# Which edits help an antibody Fv bind the DUF6398 domain-containing protein from Phycisphaerae?

Target, DUF6398 domain-containing protein (the sequence may be one domain of it): MAAQPQIDERSCRESLERFFGDHPDTATQRRALKALRLLAACETPLRGKPEGWAAGIIYSLANQDRRACGVPGLLNSEVEALFGVSIGTIRKRAAQIERLLAV

Starting antibody: VH: EVQLVESGGGLVQPGGSLRLSCAASGFTFDDYAMNWVRQAPGKGLEWVSYISRRRPIIYYADSVKGRFTISRDNAKNSLYLQMNSLRAEDTAVYYCARRVGGSGSWTGGNALDYWGQGTLVTVSS VL: DIVMTQSPLSLPVTPGEPASISCRSSQSLGYGDNPAQLDWYLQKPGQSPQLLIYLASKRASGVPDRFSGSGSGTDFTLKISRVEAEDVGVYYCMQGLDQSTFGQGTRLEIK

Modelled complex:
């Protein structure tokens, strides 16, 4: 039985809570925390910085809602600065999340 | 009613300095990112600088980087542009412009929805 | 940097006739079905720029329905179905994806 690496759920949650503390949206925050719980239950290895996964969740919710390219109201470079990861990484994480959660 | 009013323009010699101000009213200033955009006489629009709403994420156009400093005072509903080492090519009308957004909104994209009247900066020997 | 290129740069129009302005970006401004981060501004003679269209196709408040925007990816169009005298000015496209950049402007004039 292979070990099943888990997302660093605590660090990812802290990153999400920090973001929504600065960008209040209770309904979107609830969706983001639900997505995190579902990812933590996945058997697929989720390697990389927890901030990248947090940004990926936010980006995937924006895509799901068919909002403007990127995170609504933020420049791509702002998102990079807030989470400390490149927009390319964030898009990759969002695509992985969308496949894993069938969204 | 949203209003943006720029001030501080004038005539200055090359190498000089000016400080532009933009007074904002009619909205919750610290919920919006702000921009400076300039227009040289007879020319098109050129983005100059950006400052995020509450956290100091700041960007500059390459043409002004190192010489201009954007800042904001949310308590005074004011945006500033400190311009140092001015050059003839900095001659322009300077506009402050608000980026669409606001607290808790995931709508509207990143457009510049309100602009001031502009303030003229002339750099001439 | 995302470069924005407009054409034509000068557009003489007879009142009552349609007008069309093209804007092209050096990179895609949209992703999938999401609206593109492309805006249109009008600067009337002696005035500040004003927002006309945002997210490629959405009219700003108070903008008449004779103005419409379309396009996706890298190619965008502003159309005026029936030009009126008050439409004279310079039209700019702008990308809002990363560090706003403007097209060169299209001067619309009555001939």
């Amino acid at each position: 039985m292979a070990a099943q690496p888990q997302i660093d759920e605590r660090s990812c949650r802290e990153s999400l809570e920090r973001f929504f503390g600065d960008h209040p949206d209770t309904a979107t925050q609830r969706r983001a925390l639900k997505a995190l719980r579902l990812l933590a239950a996945c058997e697929t290895p989720l390697r990389g910085k927890p901030e990248g996964w947090a940004a990926g969740i936010i980006y995937s919710l924006a895509n799901q809602d068919r909002r403007a390219c990127g995170v609504p109201g933020l420049l791509n470079s702002e998102v990079e600065a807030l989470f400390g990861v490149s927009i390319g990484t964030i898009r990759k994480r969002a695509a992985q999340i969308e496949r894993l959660l069938a969204v | 009613e949203v209003q943006l009013v720029e001030s501080g323009g004038g005539l200055v010699q090359p190498g000089g300095s000016l400080r532009l101000s933009c007074a904002a009213s009619g909205f919750t200033f610290d919920d919006y990112a702000m921009n400076w955009v300039r227009q040289a006489p007879g020319k098109g629009l050129e983005w100059v600088s950006y400052i995020s709403r509450r956290r100091p994420i700041i960007y500059y156009a390459d043409s002004v980087k190192g010489r201009f400093t954007i800042s904001r005072d949310n308590a005074k509903n004011s945006l500033y542009l400190q311009m140092n080492s001015l050059r003839a090519e900095d001659t322009a009308v300077y506009y402050c412009a608000r980026r669409v957004g606001g607290s808790g909104s995931w709508t509207g994209g990143n457009a510049l929805d309100y602009w001031g009247q502009g303030t003229l900066v002339t750099v001439s020997s | 940097d995302i470069v924005m290129t407009q054409s034509p740069l000068s557009l003489p129009v007879t009142p009552g006739e349609p007008a069309s302005i093209s804007c092209r970006s050096s990179q895609s401004l949209g992703y999938g079905d999401n609206p593109a981060q492309l805006d249109w501004y009008l600067q009337k003679p002696g005035q500040s720029p004003q927002l006309l269209i945002y997210l490629a196709s959405k009219r700003a408040s108070g903008v008449p329905d004779r103005f419409s925007g379309s396009g996706s990816g890298t190619d965008f169009t502003l159309k005026i179905s029936r030009v009126e005298a008050e439409d004279v000015g310079v039209y700019y496209c702008m990308q809002g994806l990363d560090q706003s950049t403007f097209g060169q402007g299209t001067r619309l004039e009555i001939k």

The structures here are predicted, and every verdict on binding is a computational judgement resting on how a structure prediction model rated the interface; nothing was measured. Residue numbers simply count along each chain as shown.

## VH S105→W

The first trial makes one edit in CDR-H3, S105→W, and predicted affinity rises. In the starting design S105 has no steady contact with the target. W105 packs against target F19, F20, H23 and D25, and its side chain hydrogen-bonds to the backbone of P24. Nearby, VH W106 trades a hydrogen bond with target D25 for one with D65 and stops packing on R67, while VL Q99 loses its hydrogen bond to S77. A large aromatic side chain probably suits a surface that offers two phenylalanines. The edit is kept, so this is the current lead.

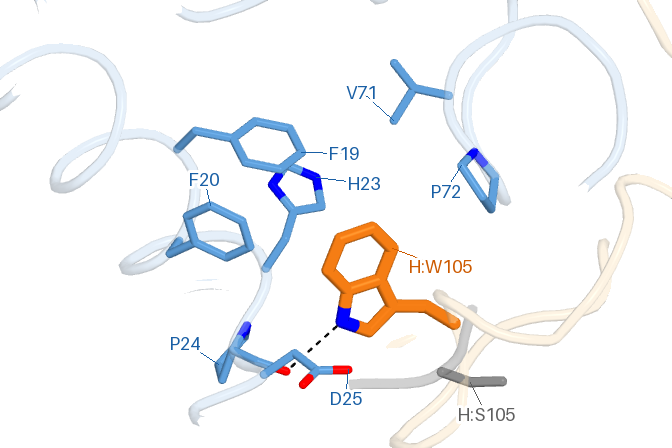
Close-up of VH S105→W, with the old side chain in gray, the new one in orange and target residues F19, F20, H23, P24, D25, V71 and P72 in blue. Here and below, any dashes link polar atoms that lie close in one sampled model; some don't hold up in repeat predictions, and the text doesn't count them.

## VH W106→H

Next door in CDR-H3, W106→H is predicted to impair binding. In the current lead, W106 packs on target T28, I58, L61, A62 and P72 and hydrogen-bonds to D65. H106 only grazes R67 and P72. W105 suffers too: it drops its packing on F20 and H23 and its bond to the P24 backbone, though it picks up T28 and a hydrogen bond from its own backbone to D25. The likely reason is that histidine is smaller and more polar than tryptophan, a poor trade against a mostly apolar patch. The edit is dropped.

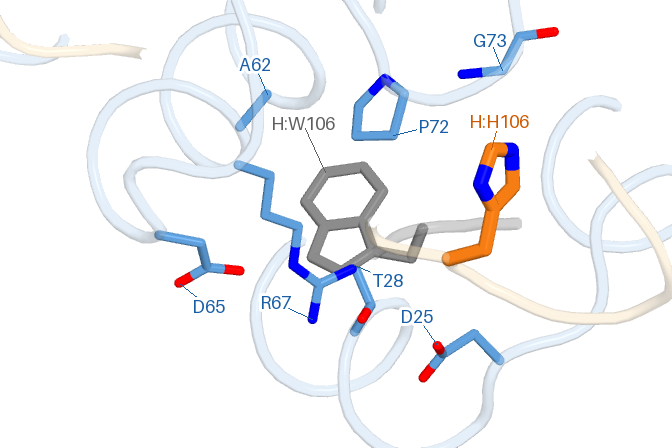
Close-up of VH W106→H with target residues D25, T28, A62, D65, R67, P72 and G73.

## VH T107→S / VL Y31→E

This trial pairs an edit in CDR-H3, T107→S, with one in CDR-L1, Y31→E, and the pair ranks higher than the current lead. VL Y31 packs on target C69 and R91 and hydrogen-bonds to R91. E31 forms a salt bridge with R91, hydrogen-bonds to Y59, and packs on Y59 and C69. At the other site, T107 packs on target R67, whereas S107 scarcely meets it. Elsewhere, VH R55 gains packing on R18 and VH I57 on A81. A negative charge facing target R91 is a plausible source of the gain, but the edits came together, so neither can be credited alone. Both carry forward.

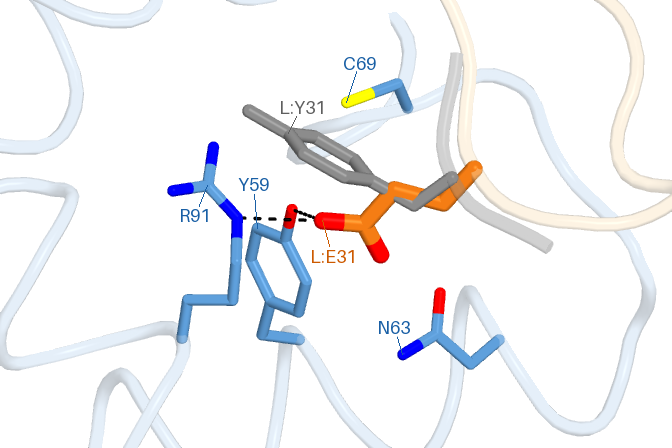
Close-up of VL Y31→E with target residues Y59, N63, C69 and R91.

## VH W105→S

Here W105→S puts the original serine back into the newer background, and predicted binding is sharply reduced. W105 had been packing on target F19, F20, H23 and D25 and bonding to the P24 backbone; S105 merely brushes D25. W106 also loses its packing on L61 and its hydrogen bond to D65, and R55 loses R18. Two light-chain contacts appear, D33 on R66 and a backbone-to-backbone bond between P35 and C69, but they don't rescue the design. Serine is presumably too small to replace the aromatic surface. W105 stays.

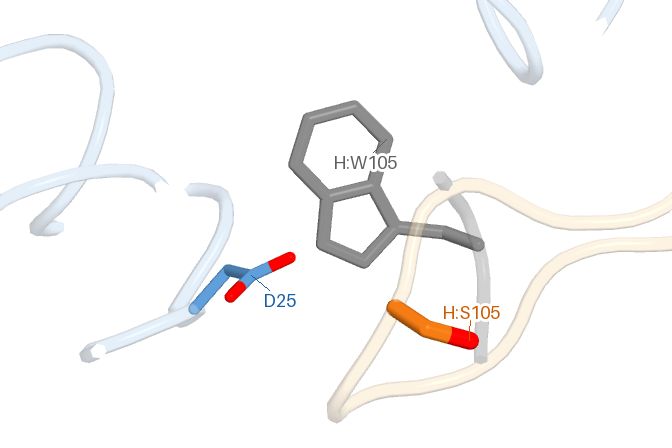
Close-up of VH W105→S, the old binder laid onto the new pose, with target residue D25.

## VL G30→L

In CDR-L1, G30→L ranks lower than the current lead. Neither glycine nor leucine does more than skim target C69. The changes lie around it: VL N34 shifts its packing from target R66 to A68 and its hydrogen bond from the R67 backbone to that of A68, VH W106 loses the bond from its backbone to R67, and VL P35 gains a backbone-to-backbone bond with C69. That is roughly an exchange, so the contacts don't really explain the drop. G30 is retained.

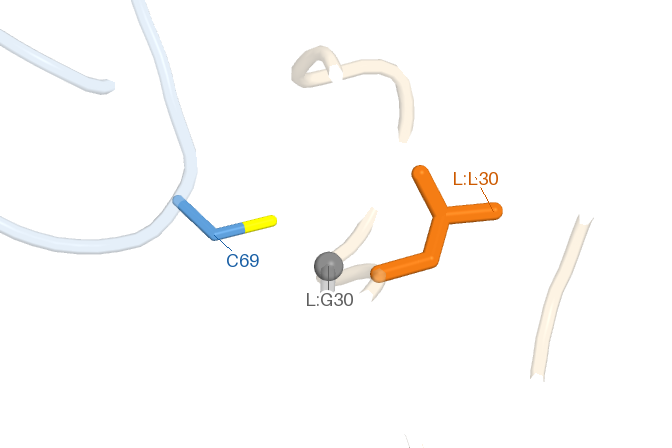
Close-up of VL G30→L with target residue C69.

## VH R53→T / VL D98→S

Two separated sites change together, R53→T in CDR-H2 and D98→S in CDR-L3, and the pair is predicted to diminish binding. R53 packs on target H23, and T53 has no steady contact. D98 packs on target N76 and S77 and hydrogen-bonds to S77 through both its side chain and its backbone; S98 makes only glancing contact with L75, N76 and S77. VH Y59 loses a bond to the E78 backbone, and VH N110 loses one to the G73 backbone. Losing the acidic group at 98 may matter, but this trial can't separate it from the arginine. Neither edit is kept.

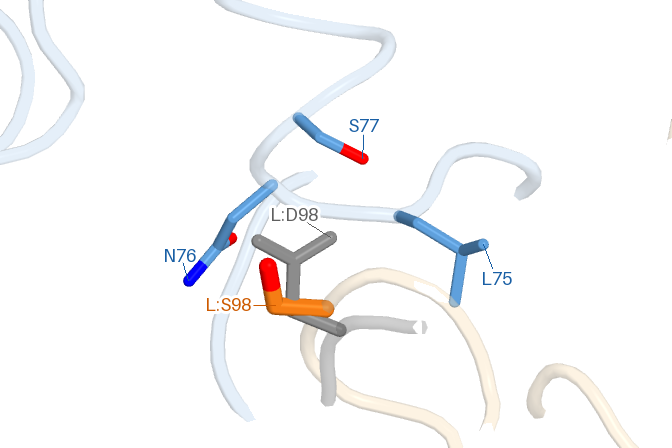
Close-up of VL D98→S with target residues L75, N76 and S77.

## VH N110→Y

Late in CDR-H3, N110→Y makes predicted affinity fall steeply. N110 packs on target G73, and its side chain hydrogen-bonds to the backbones of G73 and L74. The model doesn't settle on a placement for Y110 that can be trusted, so no replacement contacts can be read. One possible reason is that tyrosine lacks the amide group with which asparagine bonds to this loop. The current lead keeps N110.

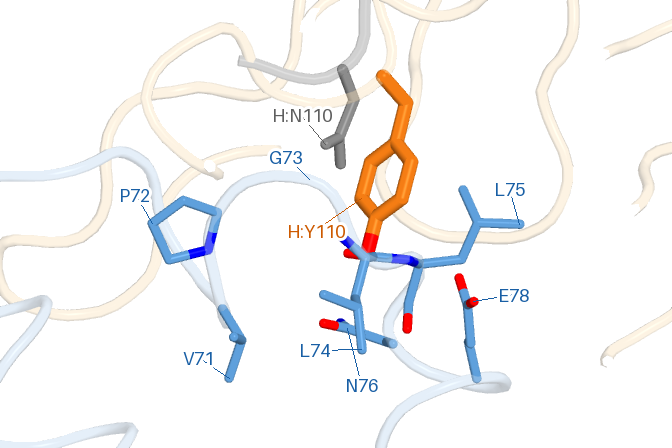
Close-up of VH N110→Y, the variant laid onto the earlier design's pose, with target residues V71, P72, G73, L74, L75, N76 and E78.

## VL D98→G

With D98→G as the only edit, predicted binding is reduced. The packing on target N76 and S77 and the hydrogen bonds to S77 all go, leaving G98 with a faint touch on L75. VH W105 gains a bond to the H23 backbone, while VH R55 loses its packing on R18. Glycine has no side chain with which to bond, which probably accounts for much of the loss. This trial isolates position 98, so it supports the aspartate more directly than the paired trial did. D98 remains.

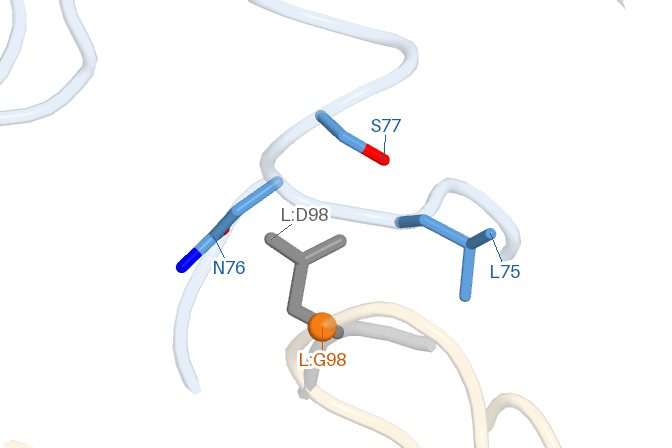
Close-up of VL D98→G with target residues L75, N76 and S77.

## VH Y50→F / VH W105→M

Two heavy-chain edits, Y50→F in CDR-H2 and W105→M in CDR-H3, together rank far lower than the current lead. F50 still packs on target L75 and E78 but loses the hydrogen bond to E78. M105 keeps only F19 of the tryptophan's partners. VH N110 gives up its bond to the G73 backbone, though it gains packing on L75, and VH Y59 loses its bond to the E78 backbone. Methionine is apolar but not aromatic, which may be why it falls short, yet the share owed to each edit is unknown. Both are discarded.

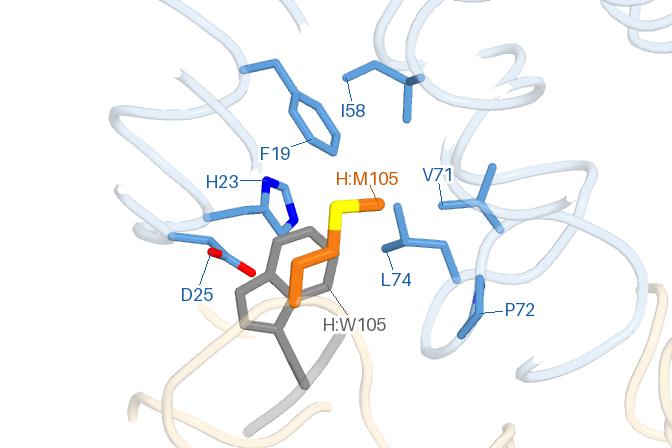
Close-up of VH W105→M with target residues F19, H23, D25, I58, V71, P72 and L74.

## VH S107→I

S107→I, in the middle of CDR-H3, is predicted to impair binding severely. Direct contact hardly changes, since serine and isoleucine both just touch target R67. The damage shows at VH N110, which loses its packing on G73 and its bonds to the G73 and L74 backbones; VH R55 gains packing on D22. The bulkier side chain may disturb the loop that holds N110 in place. S107 stays.

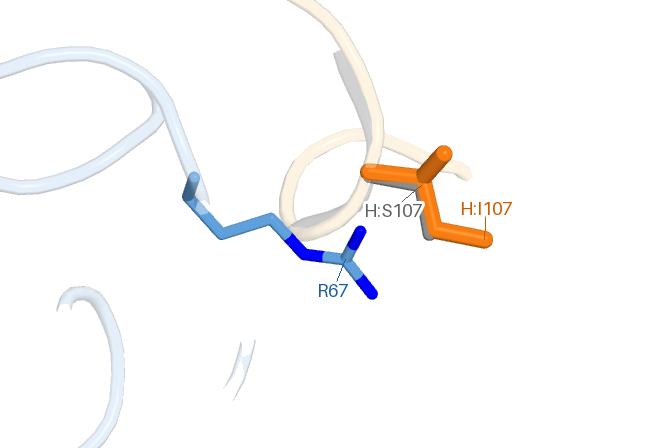
Close-up of VH S107→I with target residue R67.

## VH N110→M / VL P35→W

N110→M in CDR-H3 joins P35→W in CDR-L1, and predicted binding is much worse. The lead's N110 bonds to the backbones of target G73 and L74, and its P35 packs on R67. Neither new side chain is placed reliably, so their contacts can't be described. Methionine, like tyrosine, has no amide to offer, but the tryptophan could also be contributing. The current lead is unchanged.

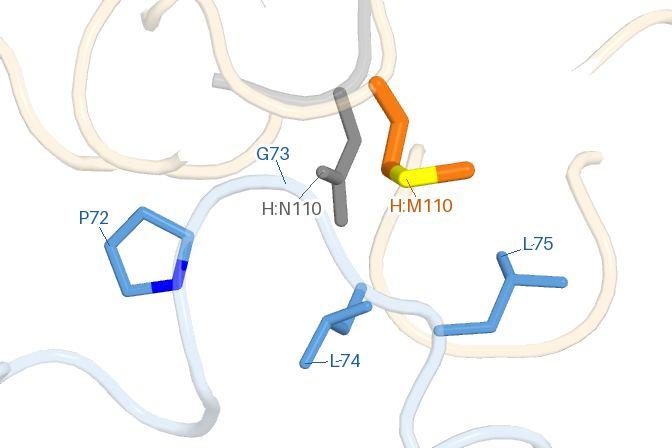
Close-up of VH N110→M with target residues P72, G73, L74 and L75.

## VH N110→S

Tested alone, N110→S causes a large fall in predicted affinity. Serine is small and polar, yet the model gives no dependable position for it, and the asparagine's contacts with target G73 and L74 can't be shown to survive. Polarity by itself seems not to be enough; the amide may be what counts. N110 is kept.

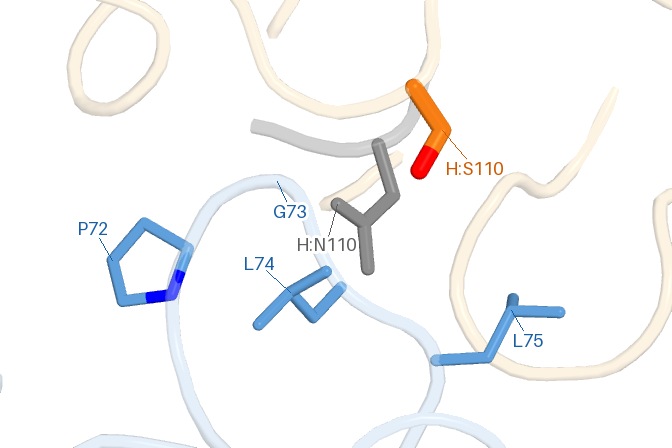
Close-up of VH N110→S with target residues P72, G73, L74 and L75.

## VH R99→Q / VL P35→L

R99→Q in CDR-H3 and P35→L in CDR-L1 leave predicted binding about the same. R99 bonds to the target G73 backbone and forms a salt bridge with E78; the uncharged Q99 only skims G73 and L75. L35 still packs on R67 and adds backbone-to-backbone bonds with R67 and C69. VH Y59, VH W105 and VL L55 gain packing on L75, P72 and A68 respectively, while VL N34 loses R66 and the R67 backbone. Gains and losses may cancel, though the pairing hides what each edit does. With no improvement, neither is carried forward.

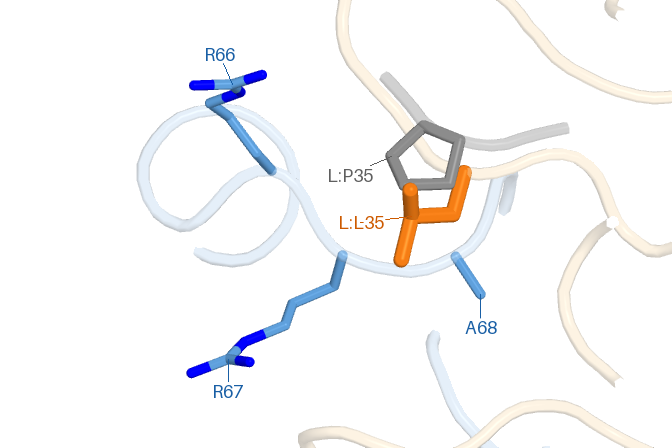
Close-up of VL P35→L with target residues R66, R67 and A68.

## VL P35→S

P35→S alone ranks far lower than the current lead. P35 packs on target R67, and S35 packs on R66 instead. Farther away, VH W105 loses F20 and the P24 backbone and VH R55 loses R18, despite new contacts from W106 to V71 and from the backbones of VH G109 and VL E31 to those of G73 and R67. Serine's smaller apolar surface may contribute, but the local change looks too modest to explain so large a drop. P35 remains.

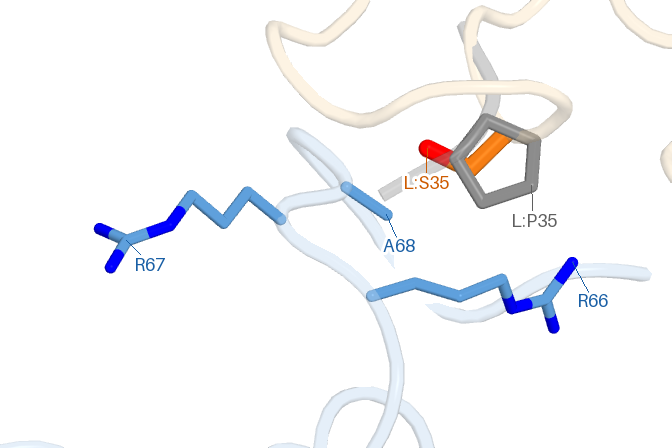
Close-up of VL P35→S with target residues R66, R67 and A68.

## VH N110→Y / VL L97→K

N110→Y returns, now with L97→K in CDR-L3, and the pair is predicted to diminish binding greatly. L97 packs on target C69 and N76 and shares a backbone-to-backbone bond with N76. Neither Y110 nor K97 gets a trustworthy placement. Since N110→Y alone already brings a large loss, this says little about the lysine. Both edits are rejected.

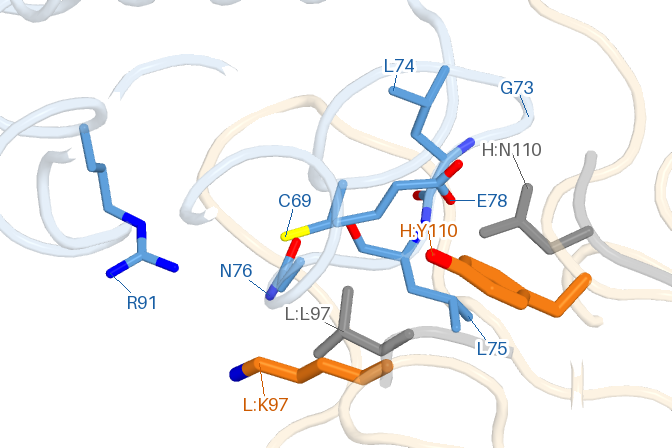
Close-up of VH N110→Y and VL L97→K, the variant laid onto the earlier design's pose, with target residues C69, G73, L74, L75, N76, E78 and R91.

## VL N34→R

In CDR-L1, N34→R is predicted to boost binding. N34 hydrogen-bonds to target N63 and the R67 backbone and packs on R66 and R67. R34 keeps both bonds, adds bonds to the A68 and G70 backbones, and packs on A62, N63, R66 and C69. VL D33 gains packing on R66, and P35 gains A68 and a backbone-to-backbone bond with C69. In exchange, W106 loses its backbone bond to R67, E31 its packing on C69 and Q37 its packing on A68. Arginine's longer side chain, rich in hydrogen-bonding groups, probably reaches more of the loop. The edit is accepted.

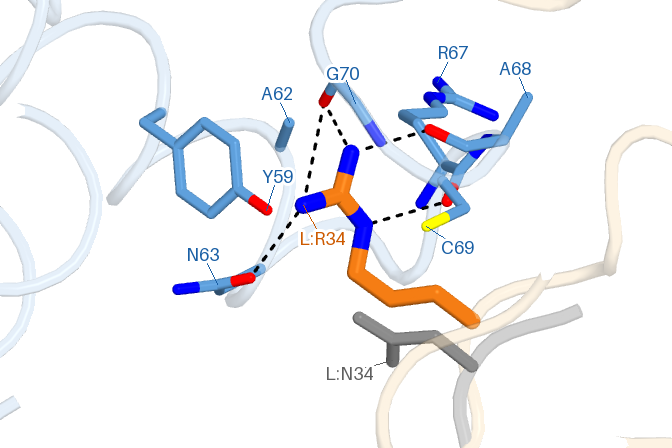
Close-up of VL N34→R with target residues Y59, A62, N63, R67, A68, C69 and G70.

## The best design

The overall best carries VH S105→W and T107→S with VL Y31→E and N34→R, and it is predicted to bind far better than the starting antibody.

Final design: VH: EVQLVESGGGLVQPGGSLRLSCAASGFTFDDYAMNWVRQAPGKGLEWVSYISRRRPIIYYADSVKGRFTISRDNAKNSLYLQMNSLRAEDTAVYYCARRVGGSGWWSGGNALDYWGQGTLVTVSS VL: DIVMTQSPLSLPVTPGEPASISCRSSQSLGEGDRPAQLDWYLQKPGQSPQLLIYLASKRASGVPDRFSGSGSGTDFTLKISRVEAEDVGVYYCMQGLDQSTFGQGTRLEIK

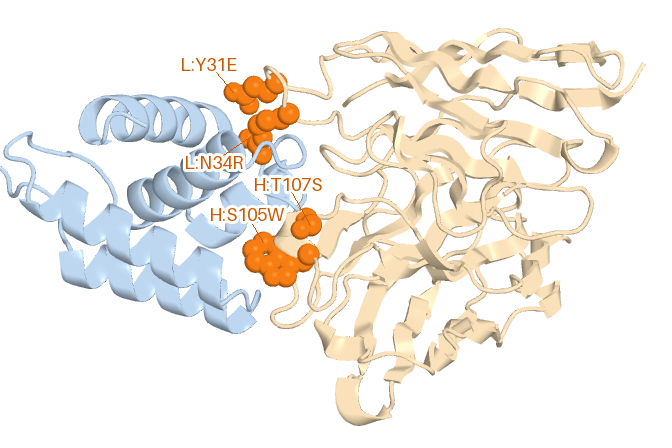
The whole final complex, target in pale blue and binder in pale orange, with the side chains that differ from the start as orange spheres.

## What this target wants from a binder

The predictions favor two neighboring tryptophans in CDR-H3. W105 covers target F19, F20 and H23, and W106 covers the patch around I58, L61, A62 and P72. Serine at 105 or histidine at 106 gives up much of that surface, and methionine at 105 did poorly alongside another edit.

N110 looks like the least replaceable position tried. An asparagine there bonds to the backbones of target G73 and L74, and tyrosine and serine each brought large predicted losses alone. At 107, a small serine is favored over isoleucine, though its advantage over threonine was never isolated.

On the light chain, an aspartate at 98 suits target S77, and a long arginine at 34 suits the polar backbone of the R67–G70 loop. A glutamate at 31 fits beside target R91, with the caution that it arrived with another edit. Keep G30 and avoid serine at 35; leucine at 35 was tolerated only in combination with R99→Q. The evidence on R53, Y50, R99 and L97 comes solely from paired edits, so their individual worth remains open.